Mutating a nanobody against a DUF2147 protein

The target was a DUF2147 domain-containing protein from the Roseobacteraceae, possibly just one domain of it: MIKTTAIIATALTLGLGATPAMAGDAAWTYSDGMKLKIKCRSGGCKVTAKKPGGSWVVVEEGKGGNENFQVLEAKYKKVKPAF

The starting binder was a nanobody: EVQLQASGGGLVQPGGSLRLSCAASGITVSSYIMSWYRQAPGKQREVVATIFRTGIPGYQDSVEGRFTISRDMAKNTVYLQMNSLKPEDTAVYFCNAQYIGTSPPEYWGQGTQVTVSS

Co-folded model of the target and the binder:
Amino acid sequence: MIKTTAIIATALTLGLGATPAMAGDAAWTYSDGMKLKIKCRSGGCKVTAKKPGGSWVVVEEGKGGNENFQVLEAKYKKVKPAF
Amino acid sequence: EVQLQASGGGLVQPGGSLRLSCAASGITVSSYIMSWYRQAPGKQREVVATIFRTGIPGYQDSVEGRFTISRDMAKNTVYLQMNSLKPEDTAVYFCNAQYIGTSPPEYWGQGTQVTVSS
Repeated sequence: MIKTTAIIATALTLGLGATPAMAGDAAWTYSDGMKLKIKCRSGGCKVTAKKPGGSWVVVEEGKGGNENFQVLEAKYKKVKPAF
Repeated sequence: EVQLQASGGGLVQPGGSLRLSCAASGITVSSYIMSWYRQAPGKQREVVATIFRTGIPGYQDSVEGRFTISRDMAKNTVYLQMNSLKPEDTAVYFCNAQYIGTSPPEYWGQGTQVTVSS
């Protein structure tokens, strides 16, 4: 089962738009049991994956923000890391 | 100017092999998420293989085990080694570069035709 959670938090600073809401979280498990997590915040995005019985491996890092979260989520839904 | 020049396509029999090349200029391939996409007639363009900036590859399920993506930093080139080719792999193949940054830019190369037919 694939569960995608986008967390949008709006700071109540009245129109500053300083929202960690451009950050997002997603996690799912591929059919072979590999787990994938995407964690994006305004300061950065990190994608990690774990083979069944293995350790978490960083697959990608980059700048944060919702646009970058969406790019990473769309890509990893279509291709599975191979390590 | 960013250019992604794809080459290496051709006609092969089922079970054959081809190696596609994507020579890049105007960007450094290690700074981008580099991918191969394909588009068969009447179908939507789909991602086939990706090499992430960490150097870890990723594959669509239908090609995993048959295709290998790699990059050569010295030549600023990305490769797709395609083995055990099937008629279903027939498509125009495109190289893609995606940046993970502010207003993340995306670049596309020209296609190279791969035809798998007996």

Numbering runs sequentially along each chain. The site on the target spanned a strand from Val57 to Gly62, the loop after it, a helical stretch from Glu67 to Lys78, and a tail ending at Phe83. All structures and binding effects here were computed, not measured. Each variant was built on the best design so far, the reference, and its mutations were kept only if it came out ahead.

The first variant changed Phe52 to Ile and Gln98 to Met. Phe52, in CDR2, lay against target Val59, Lys75, Tyr76 and Val79, while Gln98, in CDR3, touched target Val71. This form was predicted to perform far worse than the reference. No reliable complex emerged, though a smaller side chain plausibly covered less of the ring's broad patch.

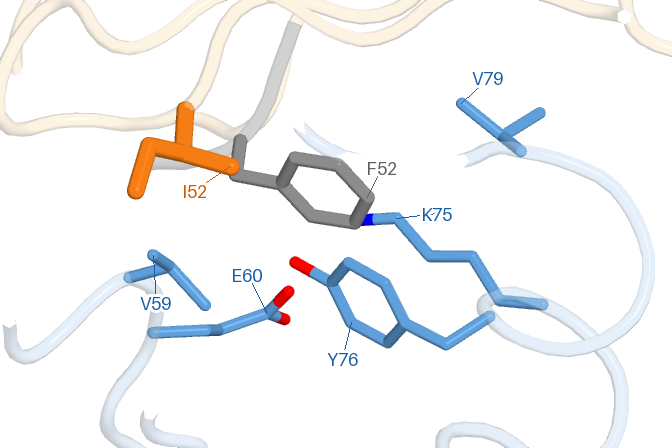
Phe52 to Ile near target Val59, Lys75, Tyr76 and Val79, with the old side chain gray, the new one orange and target residues blue. In every panel, a dashed line is a polar contact in that particular model; a bond that most other predictions lack is treated as absent in the text.

Arg53 to Ser was paired with Ile100 to Leu. Arg53, in CDR2, formed a salt bridge with target Glu60 and hydrogen-bonded to the Glu61 backbone. Ile100, in CDR3, nestled among target Gly62, Asn68, Val71 and Leu72. The computed outcome was a gain in binding, making this the reference. Ser53 gave up the salt bridge but hydrogen-bonded to target Glu60. Leu100 kept the old packing, reached target Glu60 and added a backbone hydrogen bond with target Lys63. Leucine branches farther from the backbone, which may have let the loop settle closer, but either mutation could have been responsible.

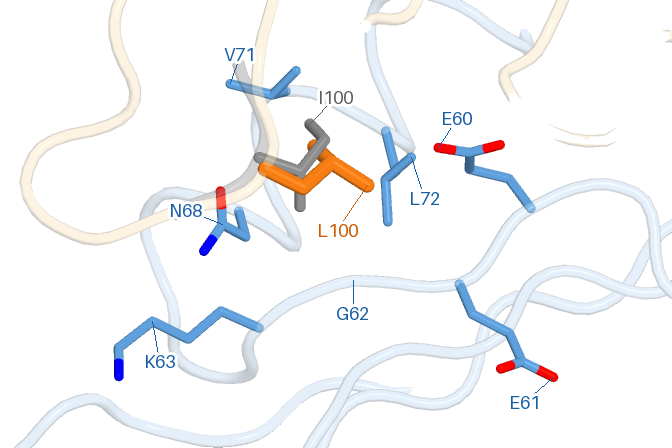
Ile100 to Leu among target Glu60, Gly62, Lys63, Asn68, Val71 and Leu72.

Phe52 to Glu and Ile56 to Thr both altered CDR2, where Phe52 now touched target Val59 and Tyr76, and Ile56 touched target Val59 and Phe83. The model left this binder far less able to bind, with no dependable placement. Both mutations shrank the hydrophobic surface, probably a poor match for these greasy partners.

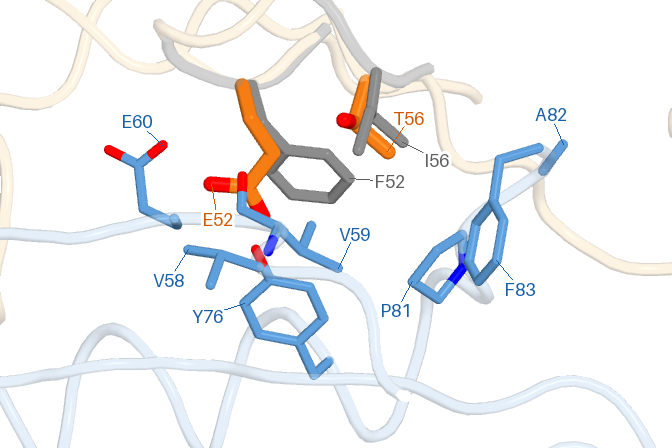
Phe52 to Glu and Ile56 to Thr, laid onto the reference pose near target Val59, Tyr76 and Phe83.

Another variant took Pro57 to Trp and Gln98 to Tyr. Pro57, in CDR2, shared a backbone hydrogen bond with target Ala82, and Gln98 rested on target Val71. Carrying these, the binder was predicted to be much weaker than the reference. Its position was uncertain, so crowding by the large rings was only a guess.

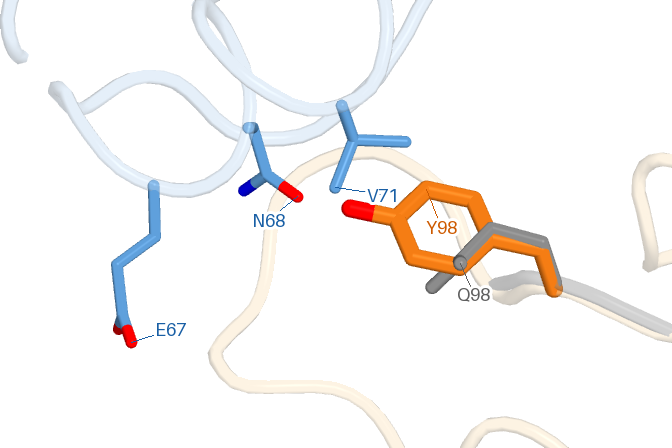
Gln98 to Tyr, laid onto the reference pose near target Glu67, Asn68 and Val71.

Tyr59 to Arg came with Thr102 to Leu. Tyr59, in CDR2, paired its backbone with target Lys80 and set its ring on target Ala82, while Thr102, in CDR3, only grazed target Lys63. What they produced in the model was far weaker binding. Leu102 stayed peripheral, and Arg59 kept the backbone bond but lost target Ala82. Trading a ring for a positive charge near a lysine seemed the likelier cause.

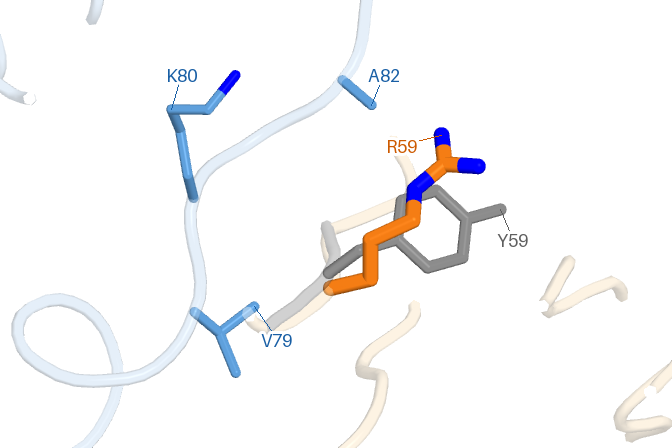
Tyr59 to Arg beside target Val79, Lys80 and Ala82.

Phe52 to Leu and Leu100 to Glu changed the residues covering target Val59 and Tyr76 on one side, and Val71 and Leu72 on the other. This form was expected to perform far worse than the reference. No convincing complex was found. Leucine may have been a poor substitute for the ring, and glutamate would have brought charge into a partly hydrophobic pocket near target Glu60.

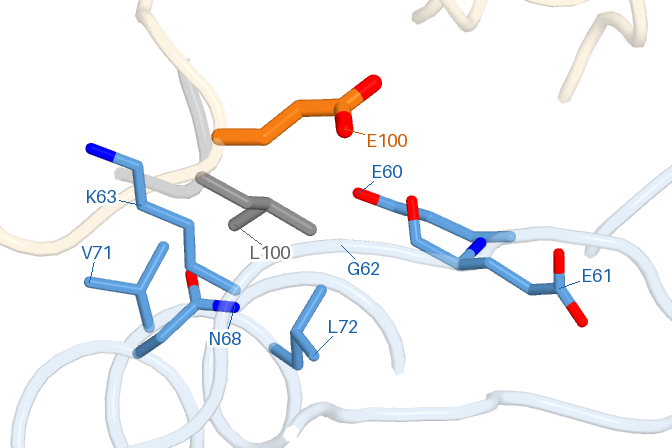
Leu100 to Glu among target Glu60, Gly62, Lys63, Asn68, Val71 and Leu72.

Ile56 to Trp was combined with Gly101 to Asn. Ile56 contacted target Val59 and Phe83, and the backbone of Gly101, in CDR3, hydrogen-bonded to target Asn68. The predicted outcome was a large loss of binding. Without a trustworthy structure the cause stayed open, though either position may have lacked room.

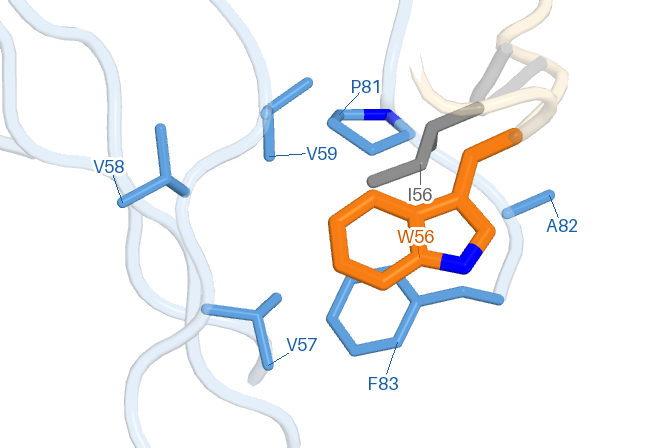
Ile56 to Trp near target Val59, Pro81, Ala82 and Phe83.

Gln98 to Phe and Gly101 to Leu replaced the CDR3 residues meeting target Val71 and Asn68, respectively. The computation left this binder far less able to bind. Phe98 still touched target Val71, but Leu101 exchanged the hydrogen bond for packing against target Lys63. Leu100 lost target Val71 and its backbone bond to Lys63, and Ile56 lost target Phe83. The added bulk apparently disturbed the loop's fit.

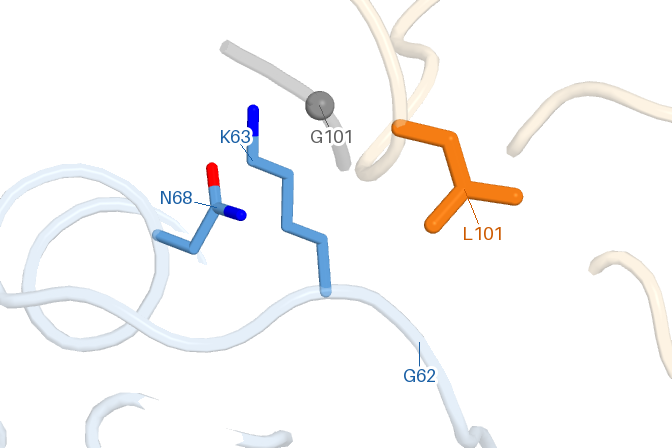
Gly101 to Leu near target Gly62, Lys63 and Asn68.

Ser53 to Ala was tried with Tyr59 to Lys. Ser53 hydrogen-bonded to target Glu60, and Tyr59 met target Lys80 and Ala82. So mutated, the binder was predicted to be much weaker, and it could not be placed reliably. Alanine lacks serine's hydroxyl, and lysine again put positive charge near target Lys80, so both could have hurt.

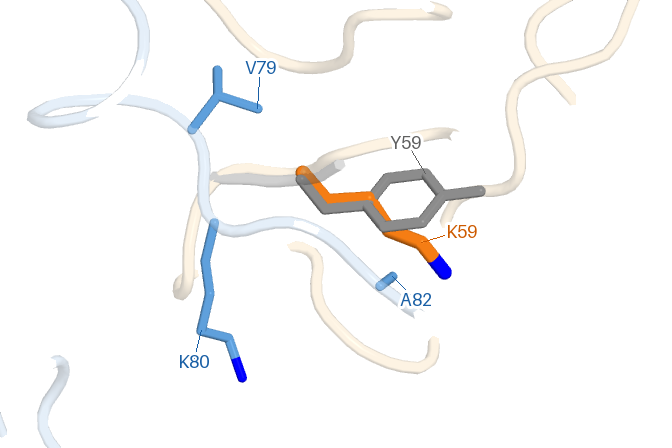
Tyr59 to Lys beside target Val79, Lys80 and Ala82.

Pro57 to Lys and Tyr59 to Arg changed residues whose backbones paired with target Ala82 and Lys80. The modelled result was far weaker binding. Those bonds survived, but position 59 no longer packed against target Ala82, and framework Glu64 lost its salt bridge to target Lys80. Extra positive charge may have displaced that lysine.

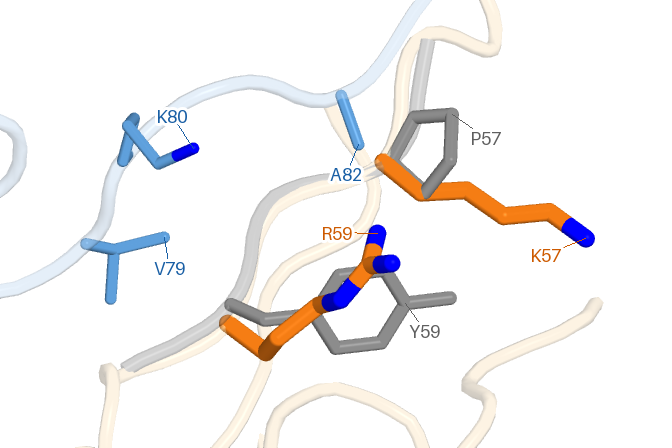
Pro57 to Lys and Tyr59 to Arg beside target Val79, Lys80 and Ala82.

Ile56 to Asn and Gln98 to Phe altered the contacts with target Val59 and Phe83, and with target Val71. This form was predicted to perform far worse than the reference, without a credible binding position. Polar asparagine probably suited its hydrophobic neighbors poorly, although Phe98 had also appeared in an earlier losing variant.

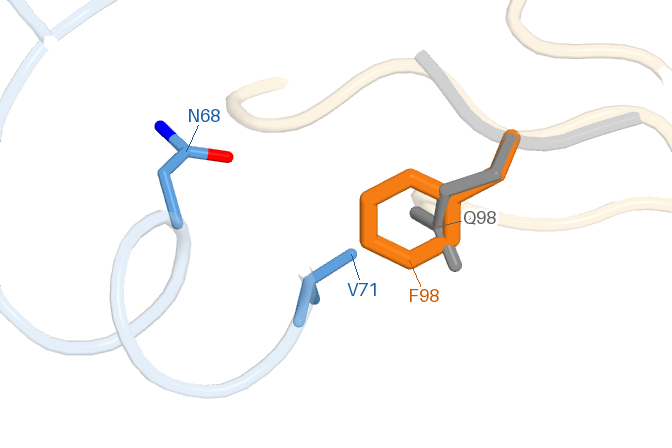
Gln98 to Phe, laid onto the reference pose near target Asn68 and Val71.

Ser35 to Arg accompanied Gly101 to Ala. Ser35, in CDR1, hydrogen-bonded to target Lys75, and Gly101 to target Asn68. The computed outcome was a large loss of binding, with no settled complex. Arginine could have repelled the lysine, and even a methyl group may have been too much at position 101.

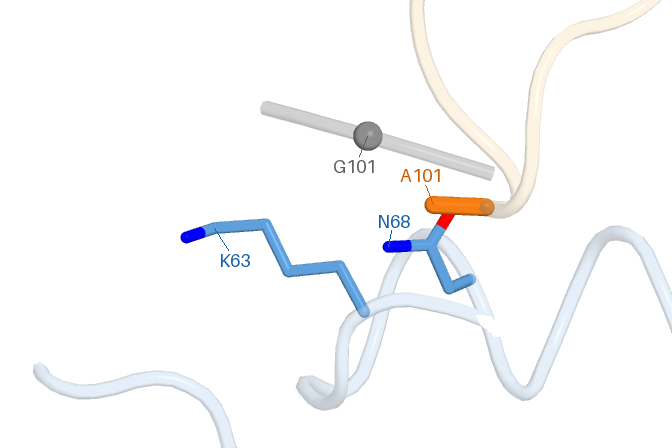
Gly101 to Ala near target Lys63 and Asn68.

Tyr59 to Phe was joined by Pro105 to Ile. Tyr59 met target Lys80 and Ala82, while Pro105, in CDR3, had no lasting target contact. The model left this binder better able to bind, and it became the reference. Phe59 kept the old contacts, suggesting the hydroxyl was dispensable, and Ile105 made no steady contact either. Elsewhere, Gln98 left target Val71 to hydrogen-bond with target Lys75, Pro104 picked up target Val71, and Leu100 lost target Glu60. Removing a proline may have let CDR3 reseat, but neither mutation was tested alone.

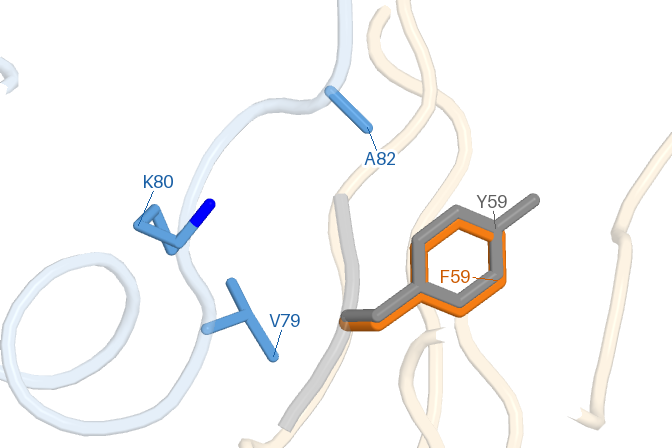
Tyr59 to Phe beside target Val79, Lys80 and Ala82.

Asn96 to Gln and Pro104 to Ser both fell in CDR3. Asn96 only brushed target Lys75, and Pro104 lay on target Glu67 and Val71. Carrying these, the binder was predicted to be weaker than the reference. Gln96 gained a hydrogen bond to target Lys75, while Ser104 kept target Glu67 but left Val71 to the binder's Gln98. Losing proline's packing and stiffness may have outweighed the new bond.

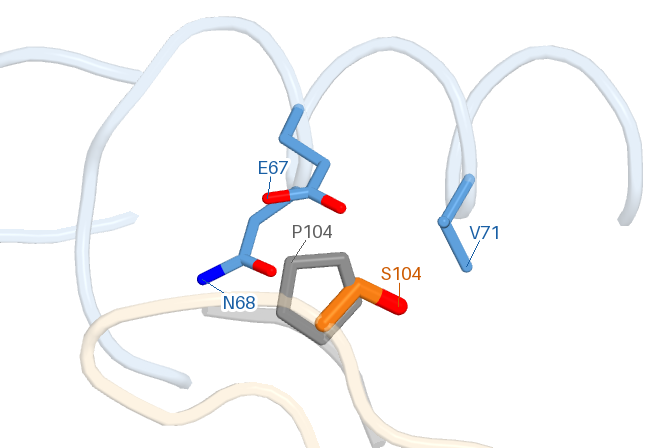
Pro104 to Ser near target Glu67, Asn68 and Val71.

Pro57 to Asp was also tried with Pro104 to Ser. Pro57 now packed against target Ala82 as well as bonding to its backbone, and Pro104 touched target Glu67 and Val71. What these produced was far weaker predicted binding. Asp57 kept only the backbone bond, and Ile56 lost target Phe83. Ser104 again lost target Val71, despite a new backbone bond to Glu67. The steeper drop suggested that Asp57 was more costly than Gln96, perhaps by loosening CDR2.

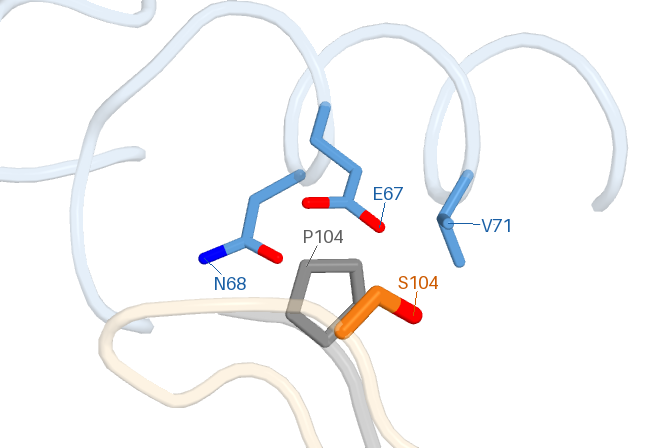
Pro104 to Ser with target Glu67, Asn68 and Val71.

Ile56 to Met went with Leu100 to Phe. Ile56 touched target Val59 and Phe83, and Leu100 filled the pocket beside target Val71 and Leu72. This form was predicted to perform far worse than the reference. Met56 kept its partners and added target Pro81, but Phe100 lost target Val71 and the backbone bond to Lys63. The ring probably fitted the pocket poorly, though methionine's flexibility may also have cost something.

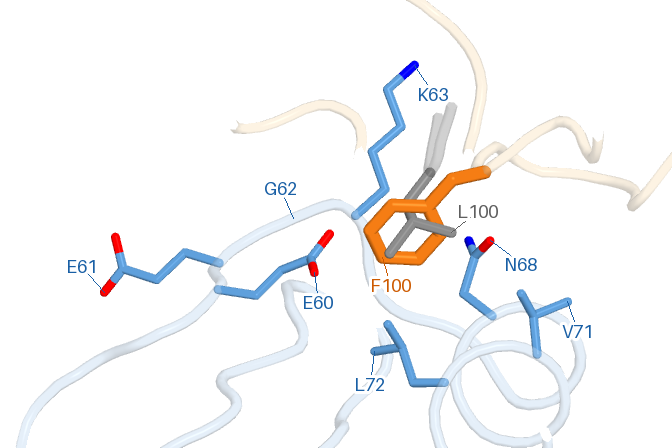
Leu100 to Phe among target Glu60, Gly62, Lys63, Asn68, Val71 and Leu72.

The best design carried Arg53 to Ser, Tyr59 to Phe, Ile100 to Leu and Pro105 to Ile. It had a confidently modelled interface and was predicted to bind far better than the start: EVQLQASGGGLVQPGGSLRLSCAASGITVSSYIMSWYRQAPGKQREVVATIFSTGIPGFQDSVEGRFTISRDMAKNTVYLQMNSLKPEDTAVYFCNAQYLGTSPIEYWGQGTQVTVSS

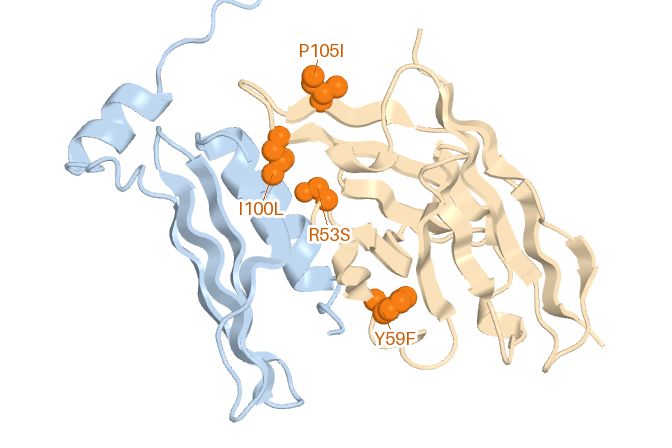
The final complex, with the target pale blue, the binder pale orange and the mutated side chains as orange spheres.

Mutations always came in pairs, so single-position lessons remained inferences. The predictions favored closely fitted hydrophobic side chains on the binder: Phe52 and Ile56 around target Val59, Pro57 and an aromatic residue 59 on target Ala82, and Leu100 and Pro104 against the target helix at Val71. Around these they favored neutral hydrogen-bonding partners, namely Ser53 for target Glu60 and Ser35, Tyr37 and Gln98 for target Lys75, along with the Glu64 salt bridge to target Lys80 and a glycine at 101. They disfavored positive charge near the target's lysines, polar replacements for the hydrophobic contacts, losing the ring at 52, and extra bulk at 98, 100 or 101.